# Edits to a minibinder against an archaeal aspartyl protease

The target was an aspartyl protease from Candidatus Bathyarchaeota archaeon, possibly a single domain of it.

Target sequence: MEFGKSLNSIRYRYKEDGILPDGSRLADIPIMKLMLVRRDIGKAIVGEAIADTGFDESLYANIQLVEFLEGLRSIRTATLRALGHEVACEVFKAQCHLVDDNLRPVLNLQEVEVYVPINVEDLLEDVIVGRSILNQLKLQLNGEFLQVL

Starting binder sequence: FLRRRKYEDPEKAKERFDKWRARQEKRAQGLPVDEAEAGAALDPDSEDNKELRSRKYLFSFPNDEEYERLMAAL

Backbone model:
Amino acid sequence: MEFGKSLNSIRYRYKEDGILPDGSRLADIPIMKLMLVRRDIGKAIVGEAIADTGFDESLYANIQLVEFLEGLRSIRTATLRALGHEVACEVFKAQCHLVDDNLRPVLNLQEVEVYVPINVEDLLEDVIVGRSILNQLKLQLNGEFLQVL
Amino acid sequence: FLRRRKYEDPEKAKERFDKWRARQEKRAQGLPVDEAEAGAALDPDSEDNKELRSRKYLFSFPNDEEYERLMAAL
Repeated sequence: MEFGKSLNSIRYRYKEDGILPDGSRLADIPIMKLMLVRRDIGKAIVGEAIADTGFDESLYANIQLVEFLEGLRSIRTATLRALGHEVACEVFKAQCHLVDDNLRPVLNLQEVEVYVPINVEDLLEDVIVGRSILNQLKLQLNGEFLQVL
Repeated sequence: FLRRRKYEDPEKAKERFDKWRARQEKRAQGLPVDEAEAGAALDPDSEDNKELRSRKYLFSFPNDEEYERLMAAL
């Protein structure tokens, strides 16, 4: 019986977030590993996203995810509110899975929404996973690992 | 959220985004799109994608063999 192994097989070590100019180390940051799939063009994209409970929605795209959406139409526009700023976005849908450290799919998140800023000034280098996804999961953050229970 | 704007080459990221936006607008209008440019953006071996692959928290594109292996595992 392998009941307990599935609970412990989905975990992600926090990632180092860098060092400030004054030499102090930023706290490590929780991440998840994702695969987005486009069967219509026979392509996938895999990578790490920051788990951020301060982000209201599902996925916030970096340039690589934006380009992965080539040819798809947005399903709506929306405005994100973060830290006193408003970010106008177009919203897309994509099939998404969690993957393990060997990039093997381990959990189907089905279709998720991907938010793409309308203005390039709002584009980030990182991909962010927010509450619309995180709230579907049981998560343990222990300072070293983000674990999906 | 806002402190994650740390592109090493922000002008290259802007150029890629502007090109993508222009293609999306042409598609919405039924105008011809440079399909070679669009395909290069998704190419795992392009110089732009090689440059970005080494950066923290970046995404990468599986090649055709890797893609088939991933799909078989679903």

Nothing was measured, and all structures and binding effects below are computed predictions.

## Tyrosine in place of Trp20, lysine in place of Leu42

These binder edits left the predicted hold on the target far looser than that of the starting design, which served as the template. Trp20, in the first helix, had hydrogen-bonded to the backbone of target Val66 and packed against Val66, Glu70, Phe92 and Val116. Tyrosine retained only the Val66 and Glu70 packing. Leu42, in the second helix, had rested on target Lys43 and Phe68, whereas lysine merely grazed Lys43.

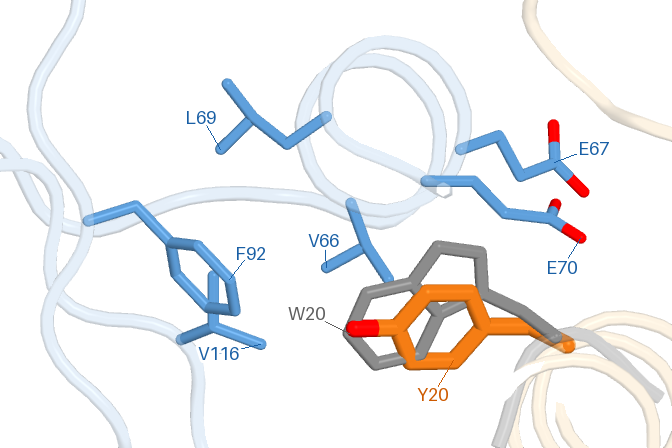
Tyrosine in place of Trp20 near target Val66, Glu70, Phe92 and Val116, with the old side chain gray, the new one orange and target residues blue. Each close-up shows one of several predicted models, with close polar atoms joined by dashes; the text goes by what most predictions agree on, which may be fewer bonds.

## Tyrosine in place of Trp20

With tyrosine alone in place, predicted binding fell. The pose shifted, and the ring again lost the hydrogen bond and its reach to target Phe92 and Val116. Its polar hydroxyl may have suited this largely nonpolar patch poorly. The milder decline suggested that lysine had added to the double mutant's loss.

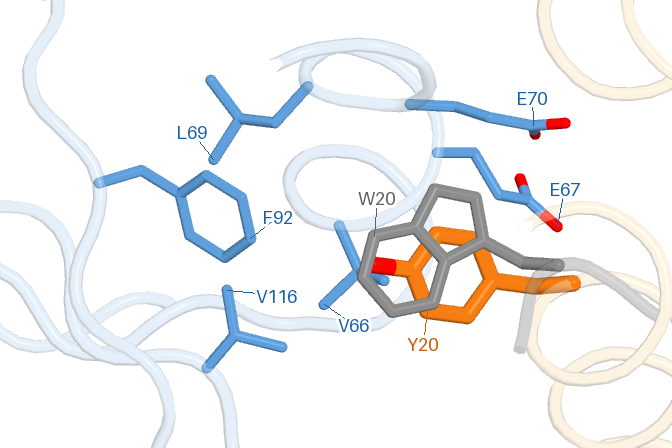
Tyrosine in place of Trp20, with target Val66, Glu70, Phe92 and Val116.

## Valine in place of Leu42

Valine at position 42 appeared unfavorable to binding in the model. It packed on target Glu67 instead of Lys43 and Phe68, and binder Arg55, Lys56 and Tyr57 lost polar contacts. Reaching Phe68 probably required a side chain that was both long enough and nonpolar.

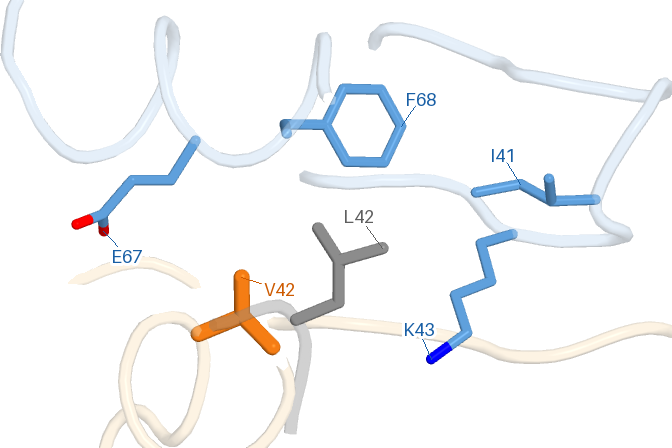
Valine in place of Leu42, with target Lys43, Glu67 and Phe68.

## Methionine in place of Tyr7

This mutant's predicted grip was about the same as before. Tyr7, in the N-terminal loop, had hydrogen-bonded to the backbones of target Ile63 and Leu124 and packed on both, as well as on Leu123 and Glu125. Methionine kept only the Leu124 and Glu125 packing, so the tyrosine seemed dispensable. The template was unchanged.

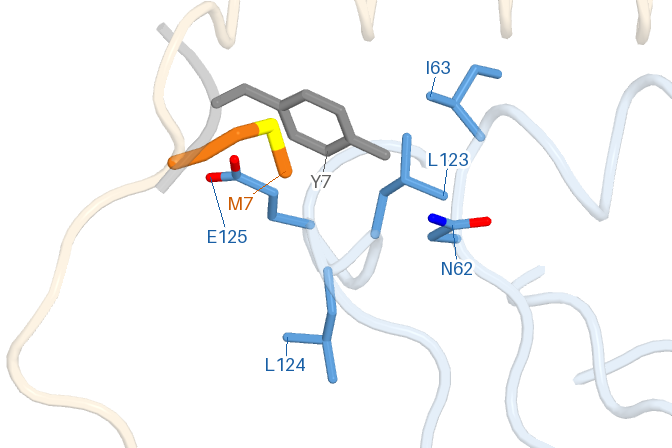
Methionine in place of Tyr7, with target Ile63, Leu123, Leu124 and Glu125.

## Glutamine in place of Met71

When glutamine was introduced, the template remained the better predicted binder. Met71, in the fourth helix, had lain against Met35 and Val37 on a target strand. Glutamine made no lasting contact, presumably because its amide was a poor partner for these hydrophobic side chains.

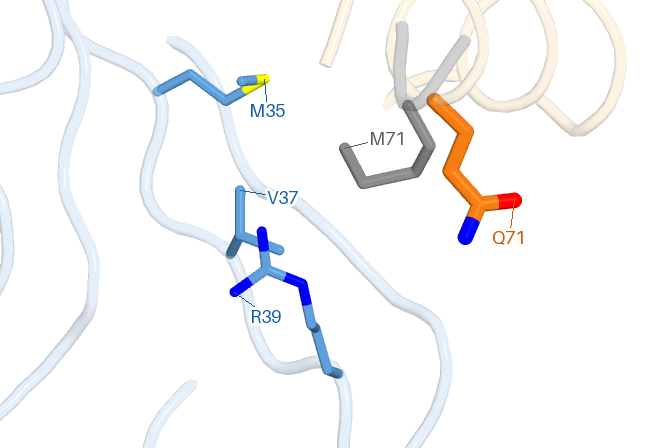
Glutamine in place of Met71, with target Met35, Val37 and Arg39.

## Leucine in place of Phe61

In terms of predicted binding, leucine made the binder superior to the template. This loop position packed on target Ile45 and Phe68 both before and after, so local contacts did not explain the gain. Elsewhere, binder Phe17 reached target Val116, Leu42 reached target Glu70, and Leu70 reached target Leu103. The smaller side chain may have let the binder settle more closely. This mutant became the template.

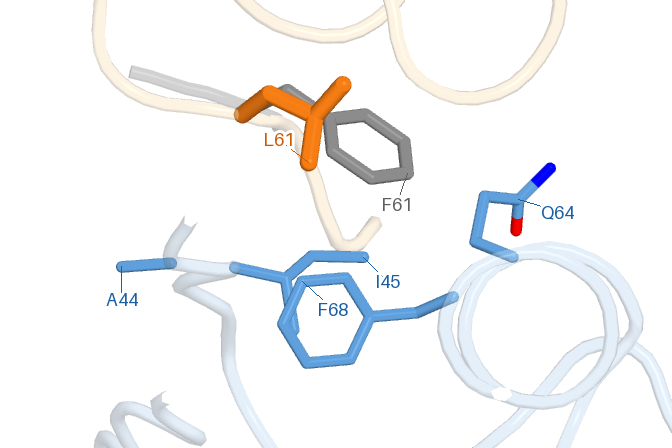
Leucine in place of Phe61, with target Ile45 and Phe68.

## Arginine in place of Phe59, glutamate in place of Met71

The pair left the modelled hold far looser and shifted the pose. Phe59, in a binder loop, had nestled among target Leu34, Ile45, Val46, Gly47, Glu48, Leu65 and Val127. Arginine kept only Val46 from that set and formed hydrogen bonds to the backbones of target Ala44 and Leu103. Glutamate exchanged target Met35 and Val37 for His97. Both edits put charge at hydrophobic sites, a likely cause, although their shares could not be separated.

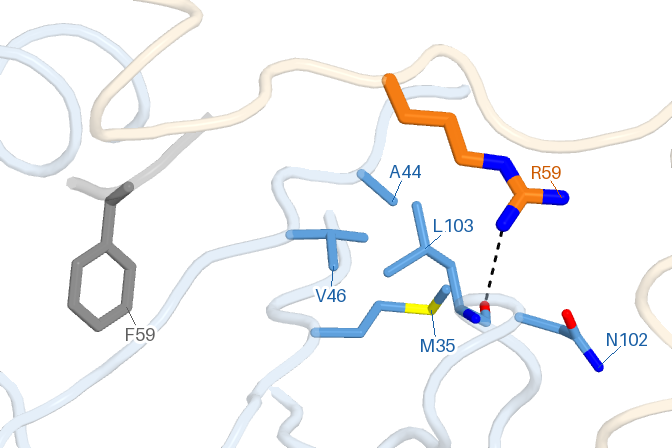
Arginine in place of Phe59, with target Ala44, Val46 and Leu103 and the old binder laid onto the new pose.

## Alanine in place of Ser60

With alanine in this loop, predicted binding stayed about level. The hydrogen bond to target Val46 joined backbone to backbone and did not need the serine hydroxyl, so it survived. Binder Leu61 moved from target Ile45 and Phe68 to Lys43 at no evident net cost. The edit was not retained.

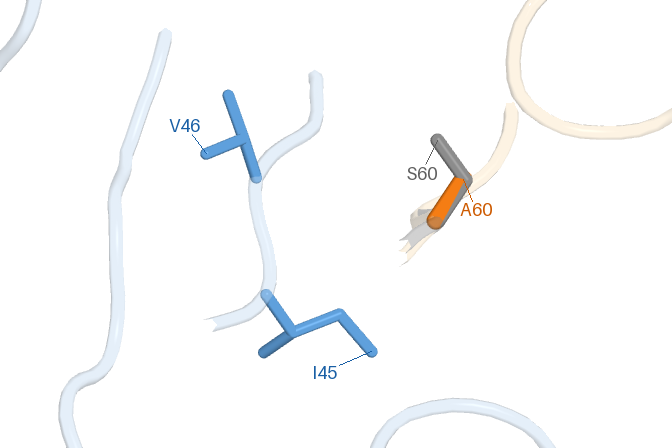
Alanine in place of Ser60, with target Ile45 and Val46.

## Lysine in place of Tyr7, valine in place of Ala41

Together, these edits appeared favorable to binding in the model. Lysine gave up the tyrosine's contacts and hydrogen-bonded to the backbone of target Leu123. Valine, in the second helix, kept alanine's packing on target Glu67 and added Glu70. Salt bridges to target Asp17 and Asp126 passed from binder Arg4 to Arg3. Positive charge near an acidic surface and fuller packing were both plausible contributors, but neither edit was tested alone. Both were carried into the new template.

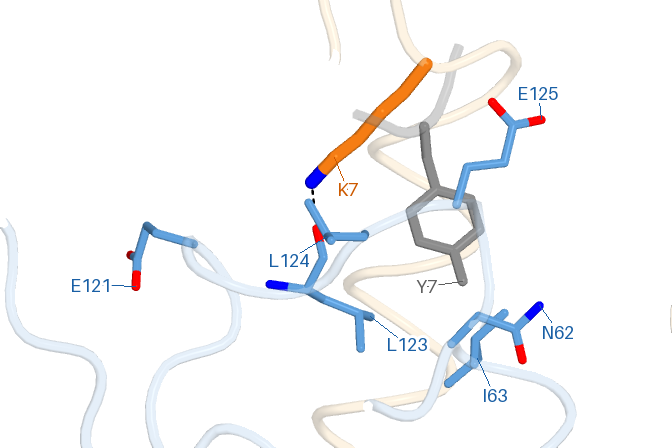
Lysine in place of Tyr7, with target Ile63, Leu123, Leu124 and Glu125.

## Phenylalanine in place of Trp20

The mutant's computed grip was essentially no tighter or looser than the template's, which was kept. Of tryptophan's contacts, only packing on target Val66 remained, while binder Phe17 gained target Asn119 and Gln24 hydrogen-bonded to target Glu90. Lost contacts alone therefore seemed not to explain tyrosine's earlier decline. Its hydroxyl may have been responsible, although the template had also changed since then.

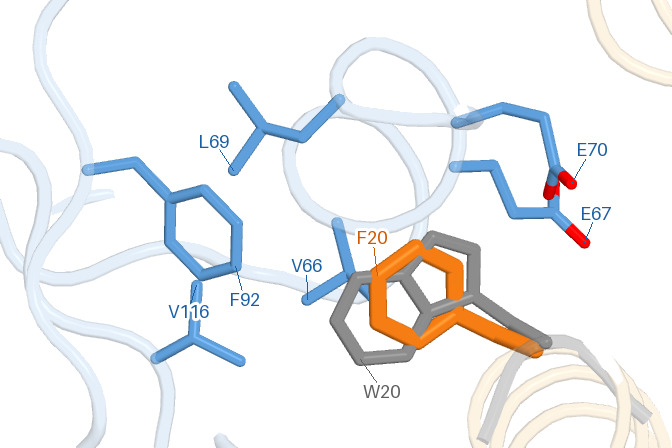
Phenylalanine in place of Trp20, with target Val66, Glu70, Phe92 and Val116.

## Valine in place of Ala13

With valine introduced, the mutant roughly matched the template as a predicted binder and did not replace it. Ala13, in the first helix, had only brushed target Ile63 and Leu123. The larger valine packed on Ile63, but losses along the binder's N-terminus, including the bond from Lys7 to target Leu123, may have offset this.

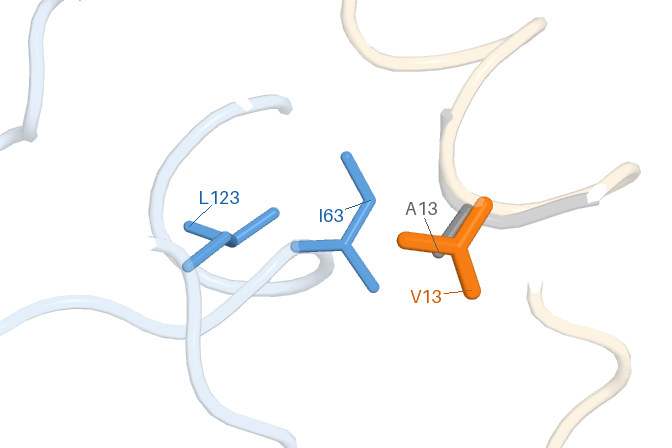
Valine in place of Ala13, with target Ile63 and Leu123.

## Valine in place of Ala13, phenylalanine in place of Trp20

For predicted binding, the combination was on par with the template. Valine again met target Ile63, and phenylalanine packed on target Val66 and Glu70 without reaching Phe92 or Val116. Binder Arg3 lost its salt bridges. The edits showed no sign of reinforcing each other and were dropped.

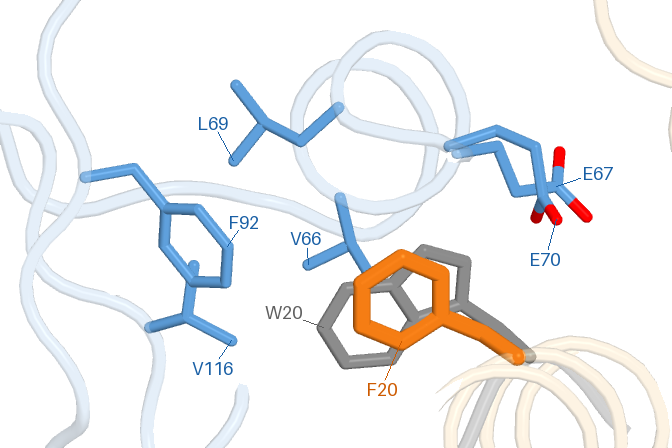
Phenylalanine in place of Trp20 in the Val13 mutant, with target Val66, Glu70, Phe92 and Val116.

## Phenylalanine in place of Trp20, alanine in place of Pro62

These edits left the predicted hold much as it was, and the template stood. Phenylalanine touched only target Val66. Pro62, in the loop before the fourth helix, had packed on target Ala44 and Val46. Alanine lost Val46 but kept Ala44 and formed a backbone hydrogen bond with it, perhaps using the amide hydrogen that proline lacks.

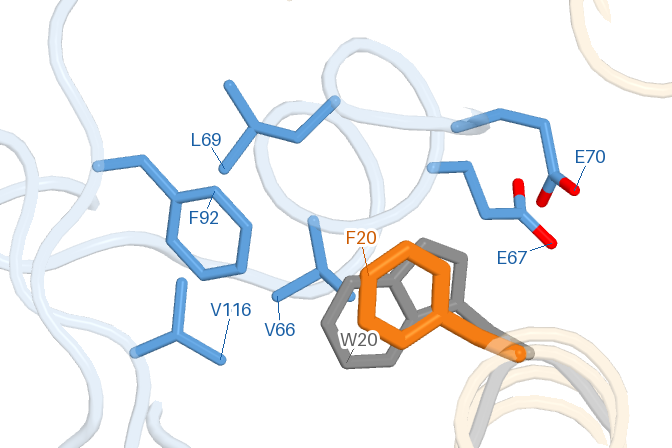
Phenylalanine in place of Trp20 in the Ala62 mutant, with target Val66, Glu70, Phe92 and Val116.

## Valine in place of Met71

With valine at position 71, predicted binding fell. It lost methionine's packing on target Met35 and Val37 and only skimmed Val37 and Arg39. Taken with the glutamine result, this suggested that the site needed length as well as hydrophobicity.

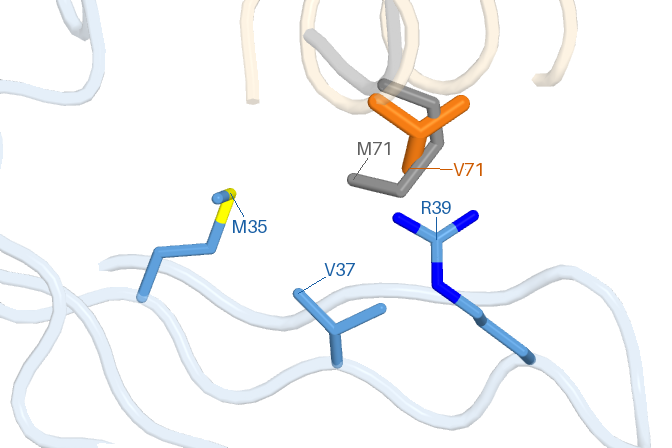
Valine in place of Met71, with target Met35, Val37 and Arg39.

## Tyrosine in place of Arg4, methionine in place of Gln24

The pair seemed inconsequential for predicted binding and was not kept. Arg4, in the N-terminal loop, had packed on target Leu20, whereas tyrosine found no stable partner. In the first helix, methionine traded glutamine's hydrogen bond to the backbone of target Leu72 for packing on Glu90 and Phe92. The effects may have been small, or may have cancelled.

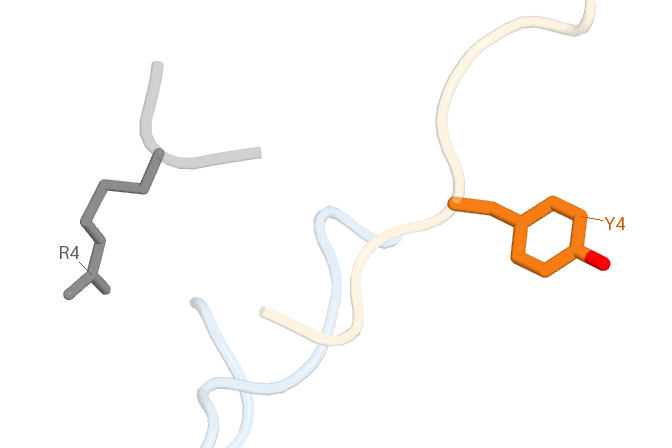
Tyrosine in place of Arg4, with the old binder laid onto the new pose and no target residue near enough to draw.

## Asparagine in place of Lys56

The asparagine mutant's expected grip was about the same as before. Lys56 had contacted target Glu16 in the starting design, but in the current template this loop residue had no persistent partner. Asparagine had none either, which probably explained the result, and lysine was retained.

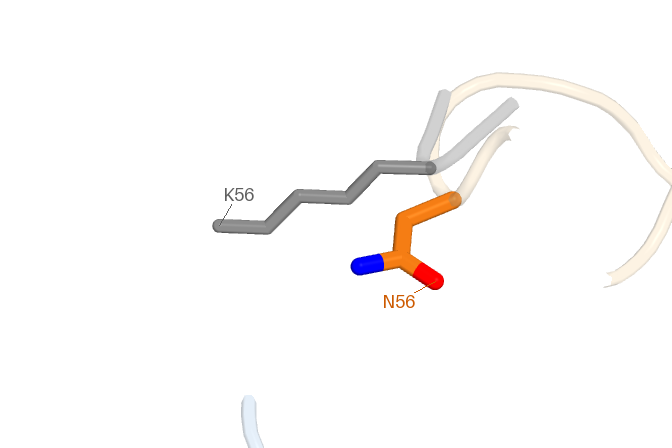
Asparagine in place of Lys56, with no target residue near enough to draw.

## Lysine in place of Glu8, glutamate in place of Pro62

Once these edits were made, the template was by far the better predicted binder. Glu8, in the N-terminal loop, had sat near the like charge of target Glu125, and lysine instead formed a backbone-mediated hydrogen bond with that residue. Glutamate lost proline's packing on target Ala44 and Val46, scarcely touching Gly42, and the bond from binder Ser60 to target Val46 disappeared. Since alanine had been tolerated at position 62, a larger, charged side chain there was the likelier cause, though it was not tested alone.

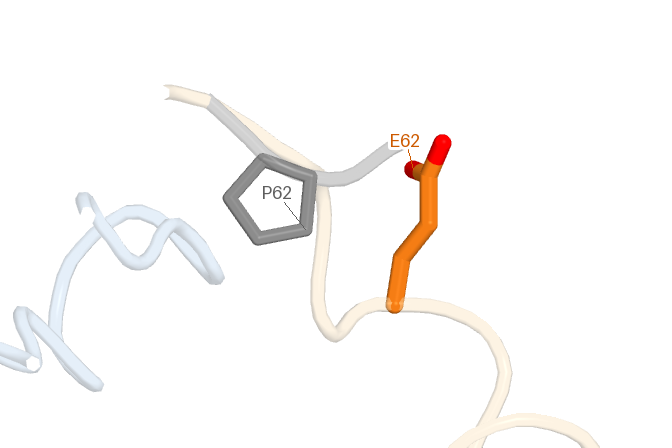
Glutamate in place of Pro62, with the old binder laid onto the new pose and no target residue near enough to draw.

## Tryptophan in place of Arg21

In predicted binding, tryptophan left the binder on par with the template, which was retained. Arg21, in the first helix, had formed a salt bridge with target Glu90 and hydrogen bonds to the backbones of Pro117 and Ile118. Tryptophan kept the Pro117 bond and packed on Glu90, Val116, Pro117 and Ile118. The broad ring apparently made up for the lost polar interactions.

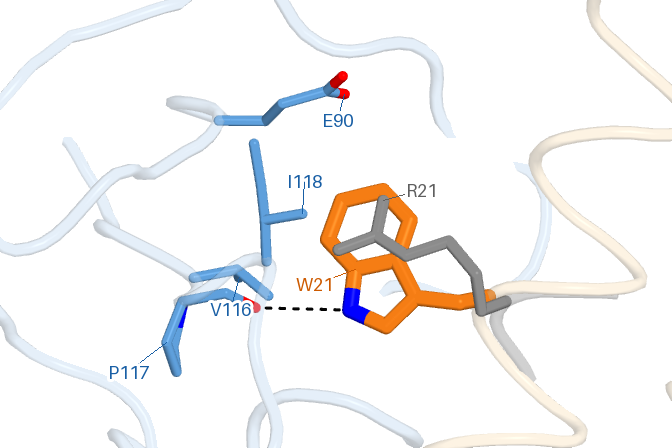
Tryptophan in place of Arg21, with target Glu90, Val116, Pro117 and Ile118.

## The final design

The best design carried lysine in place of Tyr7, valine in place of Ala41 and leucine in place of Phe61. It was predicted to bind far better than the starting design, with a confidently modelled interface.

Final sequence: FLRRRKKEDPEKAKERFDKWRARQEKRAQGLPVDEAEAGAVLDPDSEDNKELRSRKYLFSLPNDEEYERLMAAL

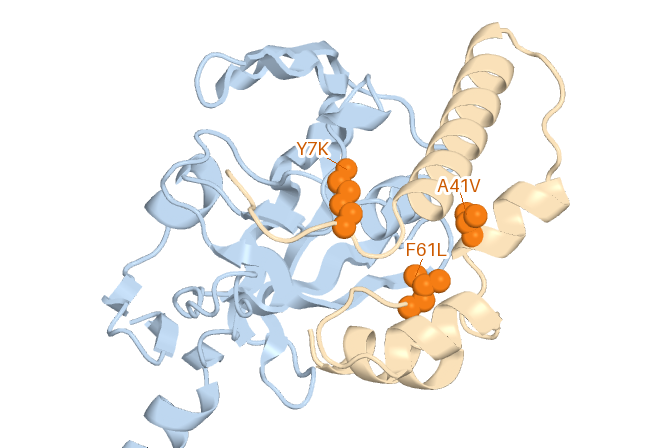
The final complex, with the target pale blue, the binder pale orange and the side chains that differ from the start as orange spheres.

## What the predictions favored

The predictions favored nonpolar side chains at the binder's main packing sites. Position 20 accepted tryptophan or phenylalanine against target Val66. Position 42 did best with leucine reaching target Phe68, and position 61 with leucine rather than phenylalanine beside target Ile45 and Phe68. Position 71 favored a long, hydrophobic methionine on target Met35 and Val37. Phe59 occupied the hydrophobic site around target Ile45, Leu65 and Val127, although its importance was inferred only from its contacts and a double mutant.

Beside target Ala44 and Val46, compact residues were suitable: serine or alanine at binder position 60, and proline or alanine at 62. Lys7 and Val41 were favored as a pair. Positions 13, 21 and 56 tolerated the edits tried, as did 4 and 24 together, and extra contacts did not reliably improve predicted binding.

The predictions argued against tyrosine at position 20, valine at 42 or 71, and glutamine at 71. They also cautioned against charge at 42, 59, 62 and 71, which appeared only in double mutants but always accompanied a large predicted loss.